Designing a minibinder against an archaeal TIGR04076 family protein

How does a small protein hold on to a surface that mixes aromatic rings, acidic side chains and a strand's backbone? Rings need shelter from water, while polar groups need partners to replace the water they lose. This site on a TIGR04076 family protein from Archaea poses both demands. All structures and binding effects here are computed, and would need confirming by experiment.

Target sequence: MYKLILEVTQVPKKCAAGYKIGDKIVIEDPKIMLNESTNVCLYALSSLMPYLTPLSRELMKDDWMSNVTELSCQDPSDAVRFRVTRVKSTP

Starting binder, 66 residues: KRIILIPDKYGILNIIVIKESGEEYTVILRPSKRFGYADIIDPDGKIYEVPYYYMYSKLNEIINRL

Structure prediction before any mutation:
Amino acid sequence: MYKLILEVTQVPKKCAAGYKIGDKIVIEDPKIMLNESTNVCLYALSSLMPYLTPLSRELMKDDWMSNVTELSCQDPSDAVRFRVTRVKSTP
Amino acid sequence: KRIILIPDKYGILNIIVIKESGEEYTVILRPSKRFGYADIIDPDGKIYEVPYYYMYSKLNEIINRL
Repeated sequence: MYKLILEVTQVPKKCAAGYKIGDKIVIEDPKIMLNESTNVCLYALSSLMPYLTPLSRELMKDDWMSNVTELSCQDPSDAVRFRVTRVKSTP
Repeated sequence: KRIILIPDKYGILNIIVIKESGEEYTVILRPSKRFGYADIIDPDGKIYEVPYYYMYSKLNEIINRL
């Protein structure tokens, strides 16, 4: 299993959720680690949720998802972007 | 190579594939008008209409060619 660190790298000029560059959301599926995370935007979570579970798993090198490094919460020209880091959980 | 996932509010996923050269390719995944099918649109604009059970395999094939 992989811990996911979503780091904000881009914010829209008017960010309703109040994100700032460098803010983090940390996910250890099925949990959002509240003590390591900022506020979580409901709409960002909703749009990204289908991809968080597969990214938390072991991915073969030939699986296209193994190359995913960024997630954007929506596609207007003005969206919050996250860098995705996958950290293998230490047994 | 690195990949950016950009889902939109209409249920369309834009997959941006960035080569080490910096060249960007867009692959689009969307529901087809045909029930139980998805459209995959490659960077040349070719549309592959595939059933959902084949969708991941076909998407992987298209992206890995880039």

The binder's first strand pairs with the target strand at E70 and S72, while its second strand and helix meet the target's helical Y51 and W64. Every mutation is in the binder, and each mutant is built on and compared with the working design, the best so far.

1. Problem: R2→Y and I4→F replace first-strand residues that respectively form a salt bridge with and rest against target E70. In the helix, I63→L alters a contact with target W64. Should we expect binding to change? Solution: Yes, it is predicted to worsen greatly, and no reliable complex emerges. The lost charge pair may contribute.

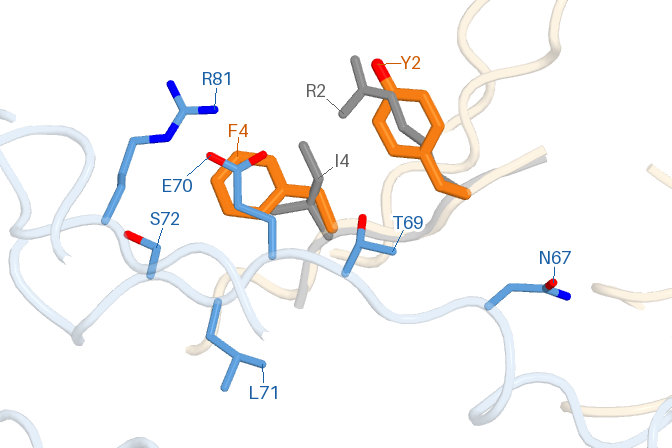
I4→F and R2→Y near target T69, E70 and R81, with old side chains gray, new ones orange and target residues blue. Dashes in these pictures mark polar contacts in a single prediction; the text goes by what most predictions agree on, which may be fewer bonds.

2. Problem: I3→L and L5→I change strand residues touching target W64 and V68, and Y56→L removes the helix's hydrogen bond to target D63. With only these differences, would predicted binding stay the same? Solution: No, it falls sharply, leaving the binder's placement uncertain. All three replacements are nonpolar, so greasiness alone seems insufficient.

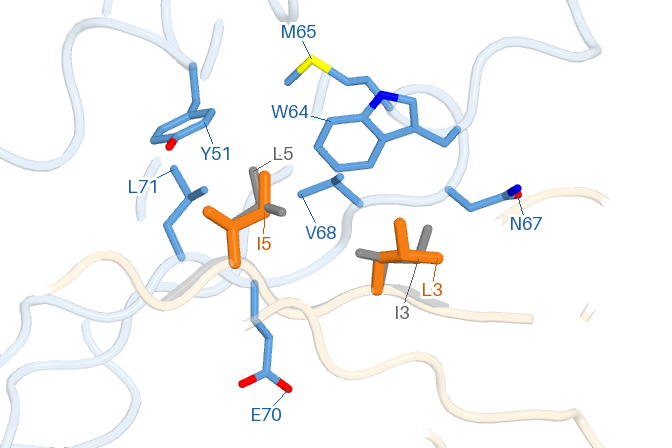
L5→I and I3→L beside target Y51, W64 and V68.

3. Problem: I4→R changes a neighbor of target E70, L5→T a contact with target Y51, W64, V68 and L71, and D8→H a strand residue without a steady partner. Is the predicted binding stronger or weaker? Solution: Weaker. Binder R4 pairs with target E70 but approaches positive target R81, and binder R2 loses its salt bridge. Binder H8 reaches target P76. Binder T5 hydrogen-bonds to target Y51, which probably cannot repay its lost contacts with target V68, L71 and S72.

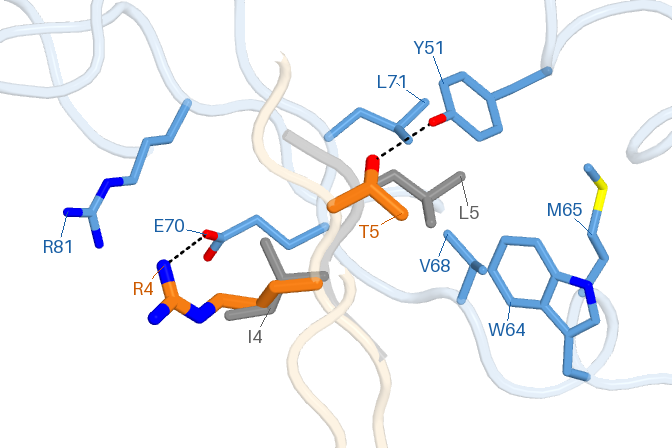
L5→T and I4→R among target Y51, W64, E70 and R81.

4. Problem: K1→M changes a contact with target N67, and N64→M removes the helix's hydrogen bond to the backbone of target D62. D8→L and S21→D alter strand and loop residues without steady contacts. Can we order this mutant without expecting a loss? Solution: Yes, predicted binding improves, and it becomes the working design. Binder M1 still touches target N67, binder L8 grazes target Q74, and binder D21 stays clear. Binder M64 lies against target D62 and W64, plausibly covering more of the ring, though its effect is not isolated.

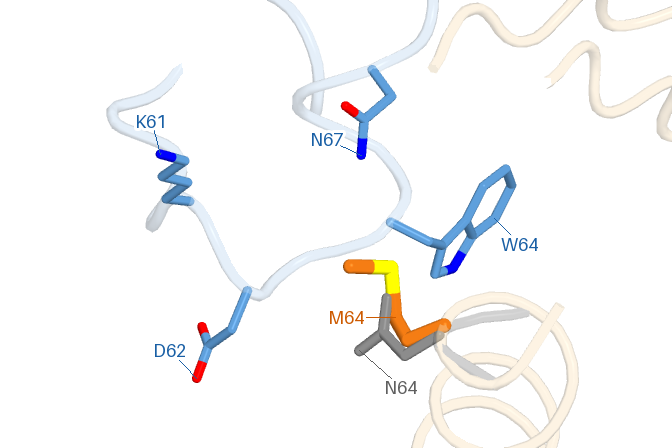
N64→M beside target D62 and W64.

5. Problem: On the first strand, I3→H changes a contact with target W64, N67 and V68, I4→K one with target E70, and L8→S a light touch on target Q74. Do they belong in an affinity-maturation round? Solution: No, they are predicted to undermine binding severely. No dependable arrangement appears, perhaps because polar histidine suits the nonpolar patch poorly.

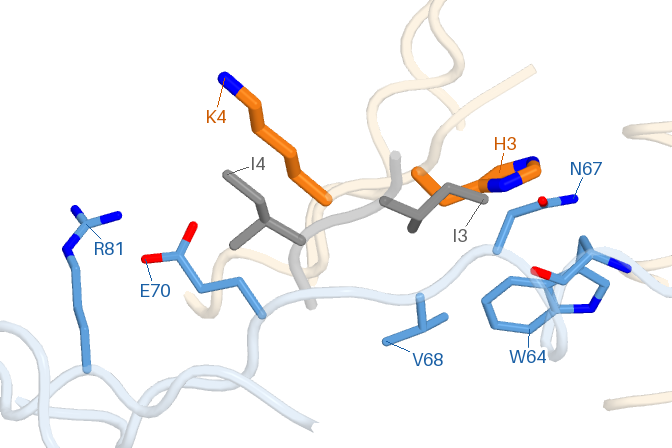
I3→H and I4→K near target W64, V68 and E70.

6. Problem: R2→Q and I4→N replace both side chains engaging target E70, while K9→Q changes an unengaged strand residue. Should we expect binding to stay intact? Solution: No, it is predicted to weaken. Binder Q2 only brushes target N67 and T69, binder N4 hydrogen-bonds to target E70, and binder Q9 meets target Q74. These gains apparently cannot offset losing the salt bridge and binder I3's backbone bond to target E70.

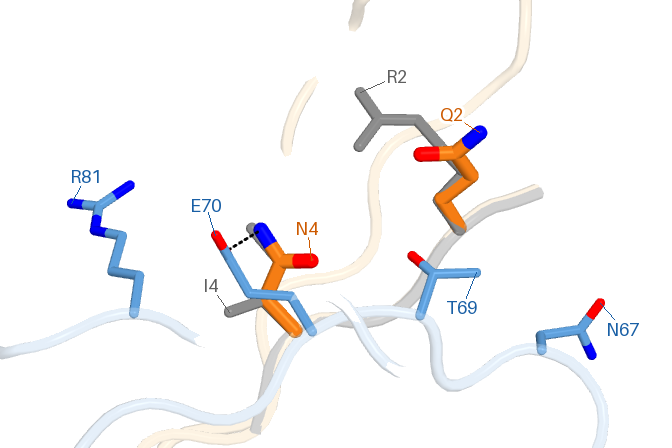
I4→N and R2→Q beside target N67, T69 and E70.

7. Problem: I4→T alters packing against target E70, L13→F the second strand's contact with target Y51, and N60→F a helix residue bonded to the target backbone at D62 and W64. Would modelled binding remain the same? Solution: No, it drops steeply, with no trustworthy complex. One possible cause is that phenylalanine cannot supply asparagine's side-chain hydrogen bonds.

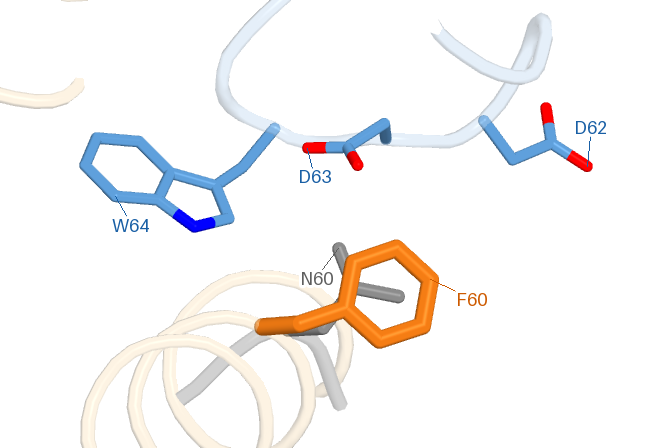
N60→F near target D62, D63 and W64.

8. Problem: L5→F, P7→S and L13→I change three strand residues around target Y51, the proline also touching target S47 and L48. Is this a stronger or weaker predicted binder? Solution: Much weaker, and its position is unresolved. The larger ring may crowd the paired strands, while serine offers less nonpolar surface than proline.

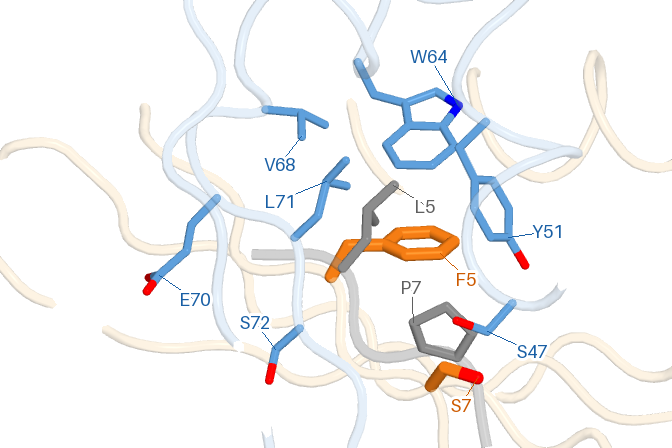
L5→F and P7→S beside target S47, Y51 and W64.

9. Problem: I3→S, L5→R and P7→Q put polar side chains on the strand face covering target Y51, W64 and V68. Can we order them without worry? Solution: No, predicted binding drops greatly, and the binder shifts. Its S3 meets target T69, its Q7 meets target S72, and its R5 pairs with target E70 near the like charge of target R81. Losing the nonpolar face probably lets the strand slip.

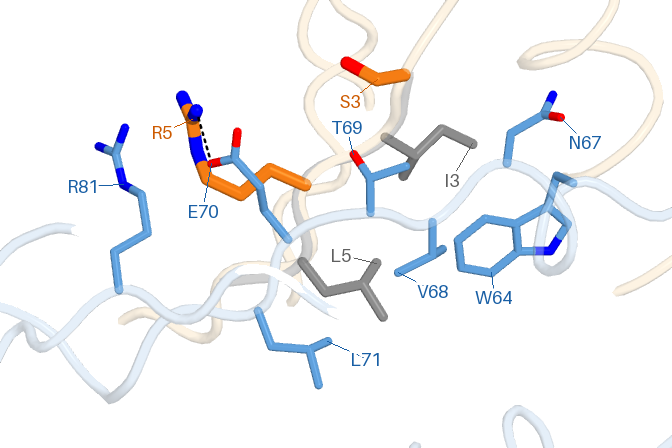
L5→R and I3→S near target W64, T69, E70 and R81.

10. Problem: P7→E adds charge where proline meets target S47, L48 and Y51, while L59→V and I63→A shorten helix residues touching target W64. Are they worth carrying forward? Solution: No, computed binding suffers badly, and no clear placement results. Burying a carboxylate and uncovering the tryptophan could each be costly.

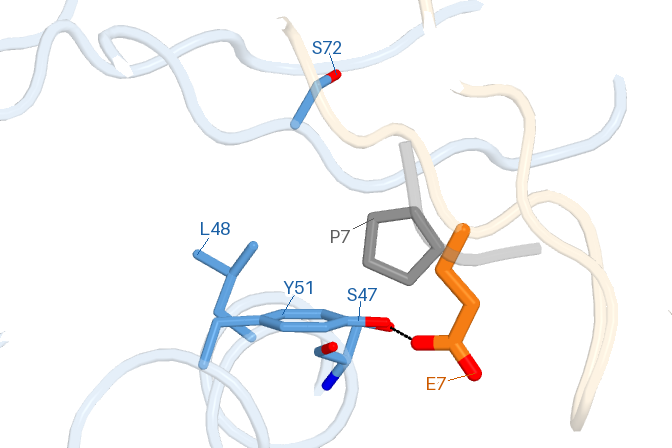
P7→E beside target S47, L48 and Y51.

11. Problem: I3→M, I6→H and L13→F replace strand residues touching target W64, S72 and Y51, respectively. Should we expect a change in binding? Solution: Yes, a large predicted loss, with no reliable contacts to explain it. Isoleucine favors strand geometry, so removing two might loosen the pairing.

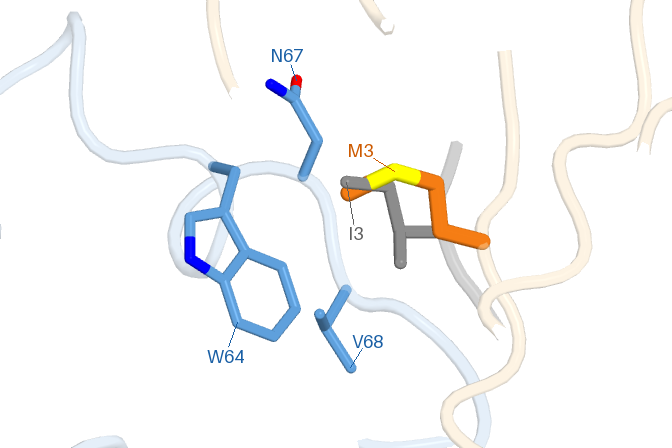
I3→M near target W64, N67 and V68.

12. Problem: L5→A trims a contact with target Y51 and W64. Y56→F removes a hydroxyl beside target D63, and N60→Q lengthens an amide bonded to the target backbone. Would predicted binding be unchanged? Solution: No, it decreases greatly, without a settled complex. Alanine may leave a cavity, and the helix mutations may disrupt hydrogen bonds.

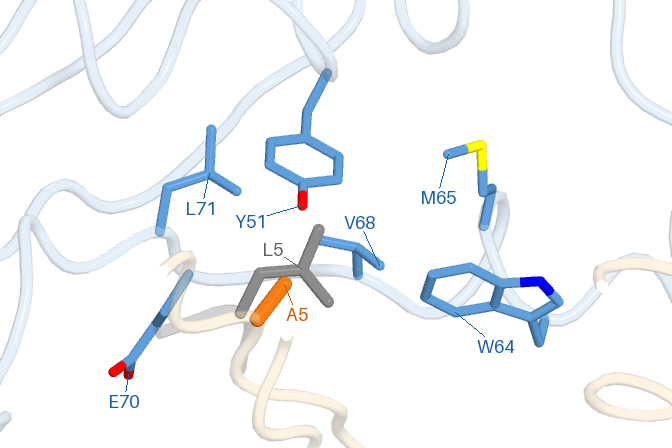
L5→A among target Y51, W64, V68 and L71.

13. Problem: R2→M removes the salt bridge to target E70, and L8→S changes a glancing contact with target Q74. Y56→S and L59→K replace helix residues against target W64. Does the prediction come out stronger or weaker? Solution: Far weaker, with no convincing bound arrangement. A small polar group and a charged one probably shelter the tryptophan poorly.

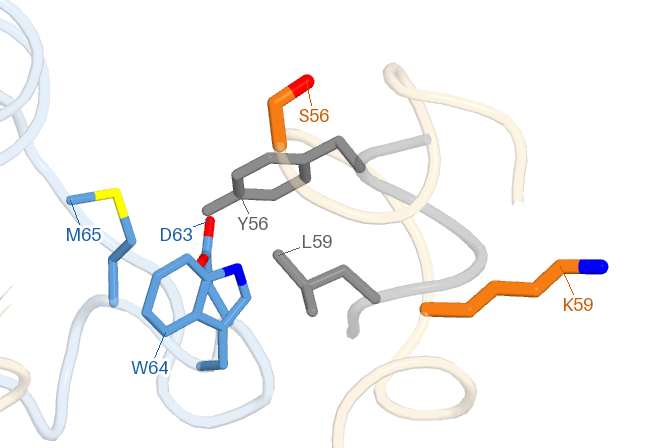
Y56→S and L59→K, overlaid on the working design's pose, near target D63, W64 and M65.

14. Problem: I15→L reshapes a second-strand contact with target W64. A38→Y, on the fourth strand, and D44→N, in a loop, change residues without steady contacts. Can we order this mutant without expecting a loss? Solution: Yes, binding is predicted to improve, and it becomes the working design. Binder L15 still touches target W64, binder Y38 and N44 remain unengaged, and binder Y56 loses contact with target M65. Leucine may fit better, but the contacts do not settle the cause.

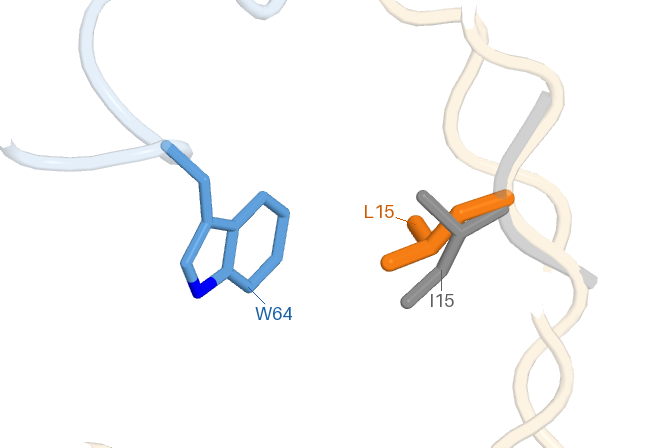
I15→L beside target W64.

15. Problem: Y25→L, on the third strand, and Y52→E and Y54→E, in the helix, replace tyrosines that make no steady target contact. Do they belong in an affinity-maturation round? Solution: Yes, they boost predicted binding and join the working design. The new residues make no steady contact either, so the interface does not explain the gain.

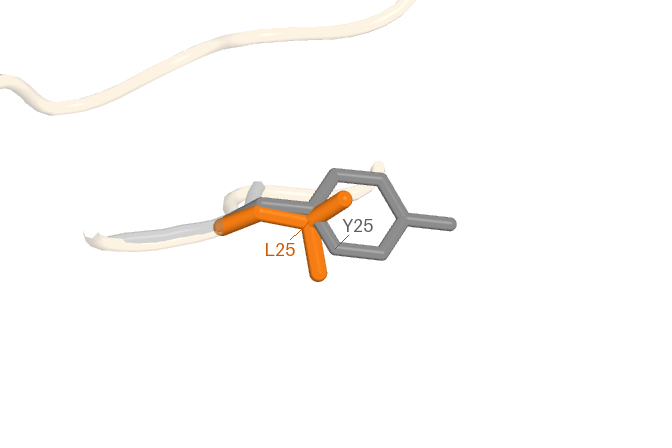
Y25→L, with no target residue close enough to draw.

16. Problem: M1→Q changes the contact with target N67, while I63→F and M64→N alter helix residues against target W64. Should we expect binding to stay intact? Solution: No, it is predicted to worsen greatly. Binder Q1 and F63 keep their partners, but binder N64 only skims target D62. Binder I3, Y56 and N60 lose hydrogen bonds, suggesting that altered packing unsettles the wider interface.

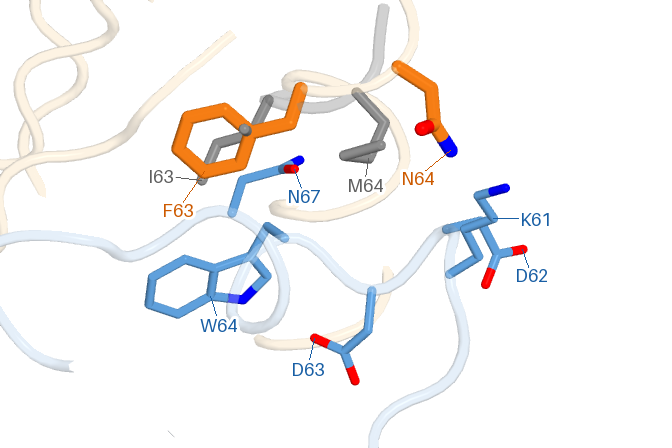
M64→N and I63→F near target D62, W64 and N67.

17. Problem: L8→D changes a faint contact with target Q74, and L25→F an unengaged residue. Y56→R replaces a ring hydrogen-bonded to target D63 and W64, and M64→N a contact with target D62 and W64. Would computed binding hold steady? Solution: No, it falls sharply. Binder D8 and F25 have no steady partners, binder R56 forms a salt bridge with target D63, and binder N64 bonds to target D62's backbone. Binder N60 loses its own bond there, and positions 56, 60 and 64 stop covering target W64, which likely outweighs the new charge pair.

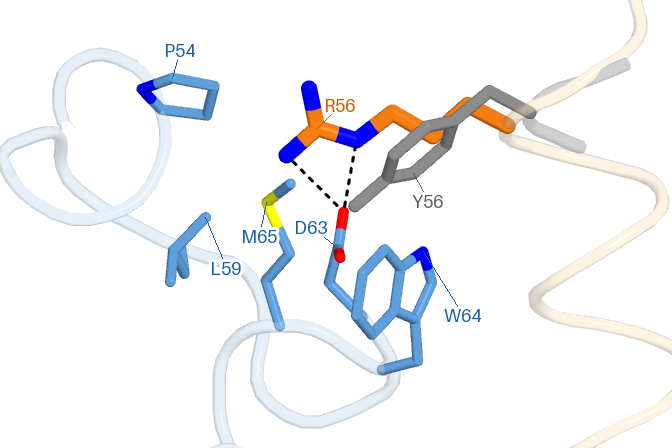
Y56→R beside target D63, W64 and M65.

18. Problem: L5→S, L15→M and Y56→M change contacts with target W64 from the first strand, second strand and helix. Is this a stronger or weaker predicted binder? Solution: Much weaker, with no well-defined complex. Losing leucine's bulk and tyrosine's hydrogen bonds may both contribute.

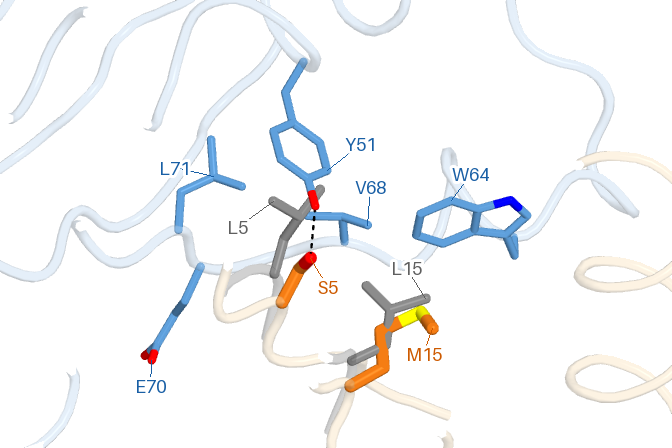
L5→S and L15→M near target Y51, W64 and V68.

The best design is mutant 15, predicted to bind far better than the start. It carries K1→M, D8→L, I15→L, S21→D, Y25→L, A38→Y, D44→N, Y52→E, Y54→E and N64→M.

Final sequence: MRIILIPLKYGILNLIVIKEDGEELTVILRPSKRFGYYDIIDPNGKIYEVPEYEMYSKLNEIIMRL

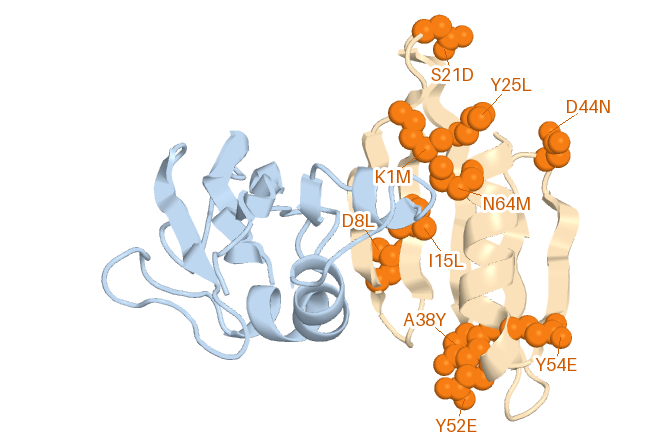
The final complex, with the target pale blue, the binder pale orange and side chains that differ from the start as orange spheres.

What does this target want? Because mutations always come in groups, each positional preference is an inference. The predictions favor a binder strand whose backbone pairs with the target between N67 and S72. Binder I3, L5 and P7 supply a nonpolar face for target Y51, W64 and V68, supported by binder L13 and L15. On the other face, binder R2 offers target E70 a positive charge, while binder I4 and I6 rest against target E70 and S72.

In the helix, the predictions favor enclosing target W64 with nonpolar binder L59, I63 and M64, while binder Y56 and N60 add hydrogen bonds around target D62 to W64. They disfavor shrinking these side chains, making the nonpolar ones polar, or trading packing for a salt bridge. Even conservative swaps on the first strand deserve caution: every predicted gain leaves binder positions 2 to 7, 56 and 60 unchanged.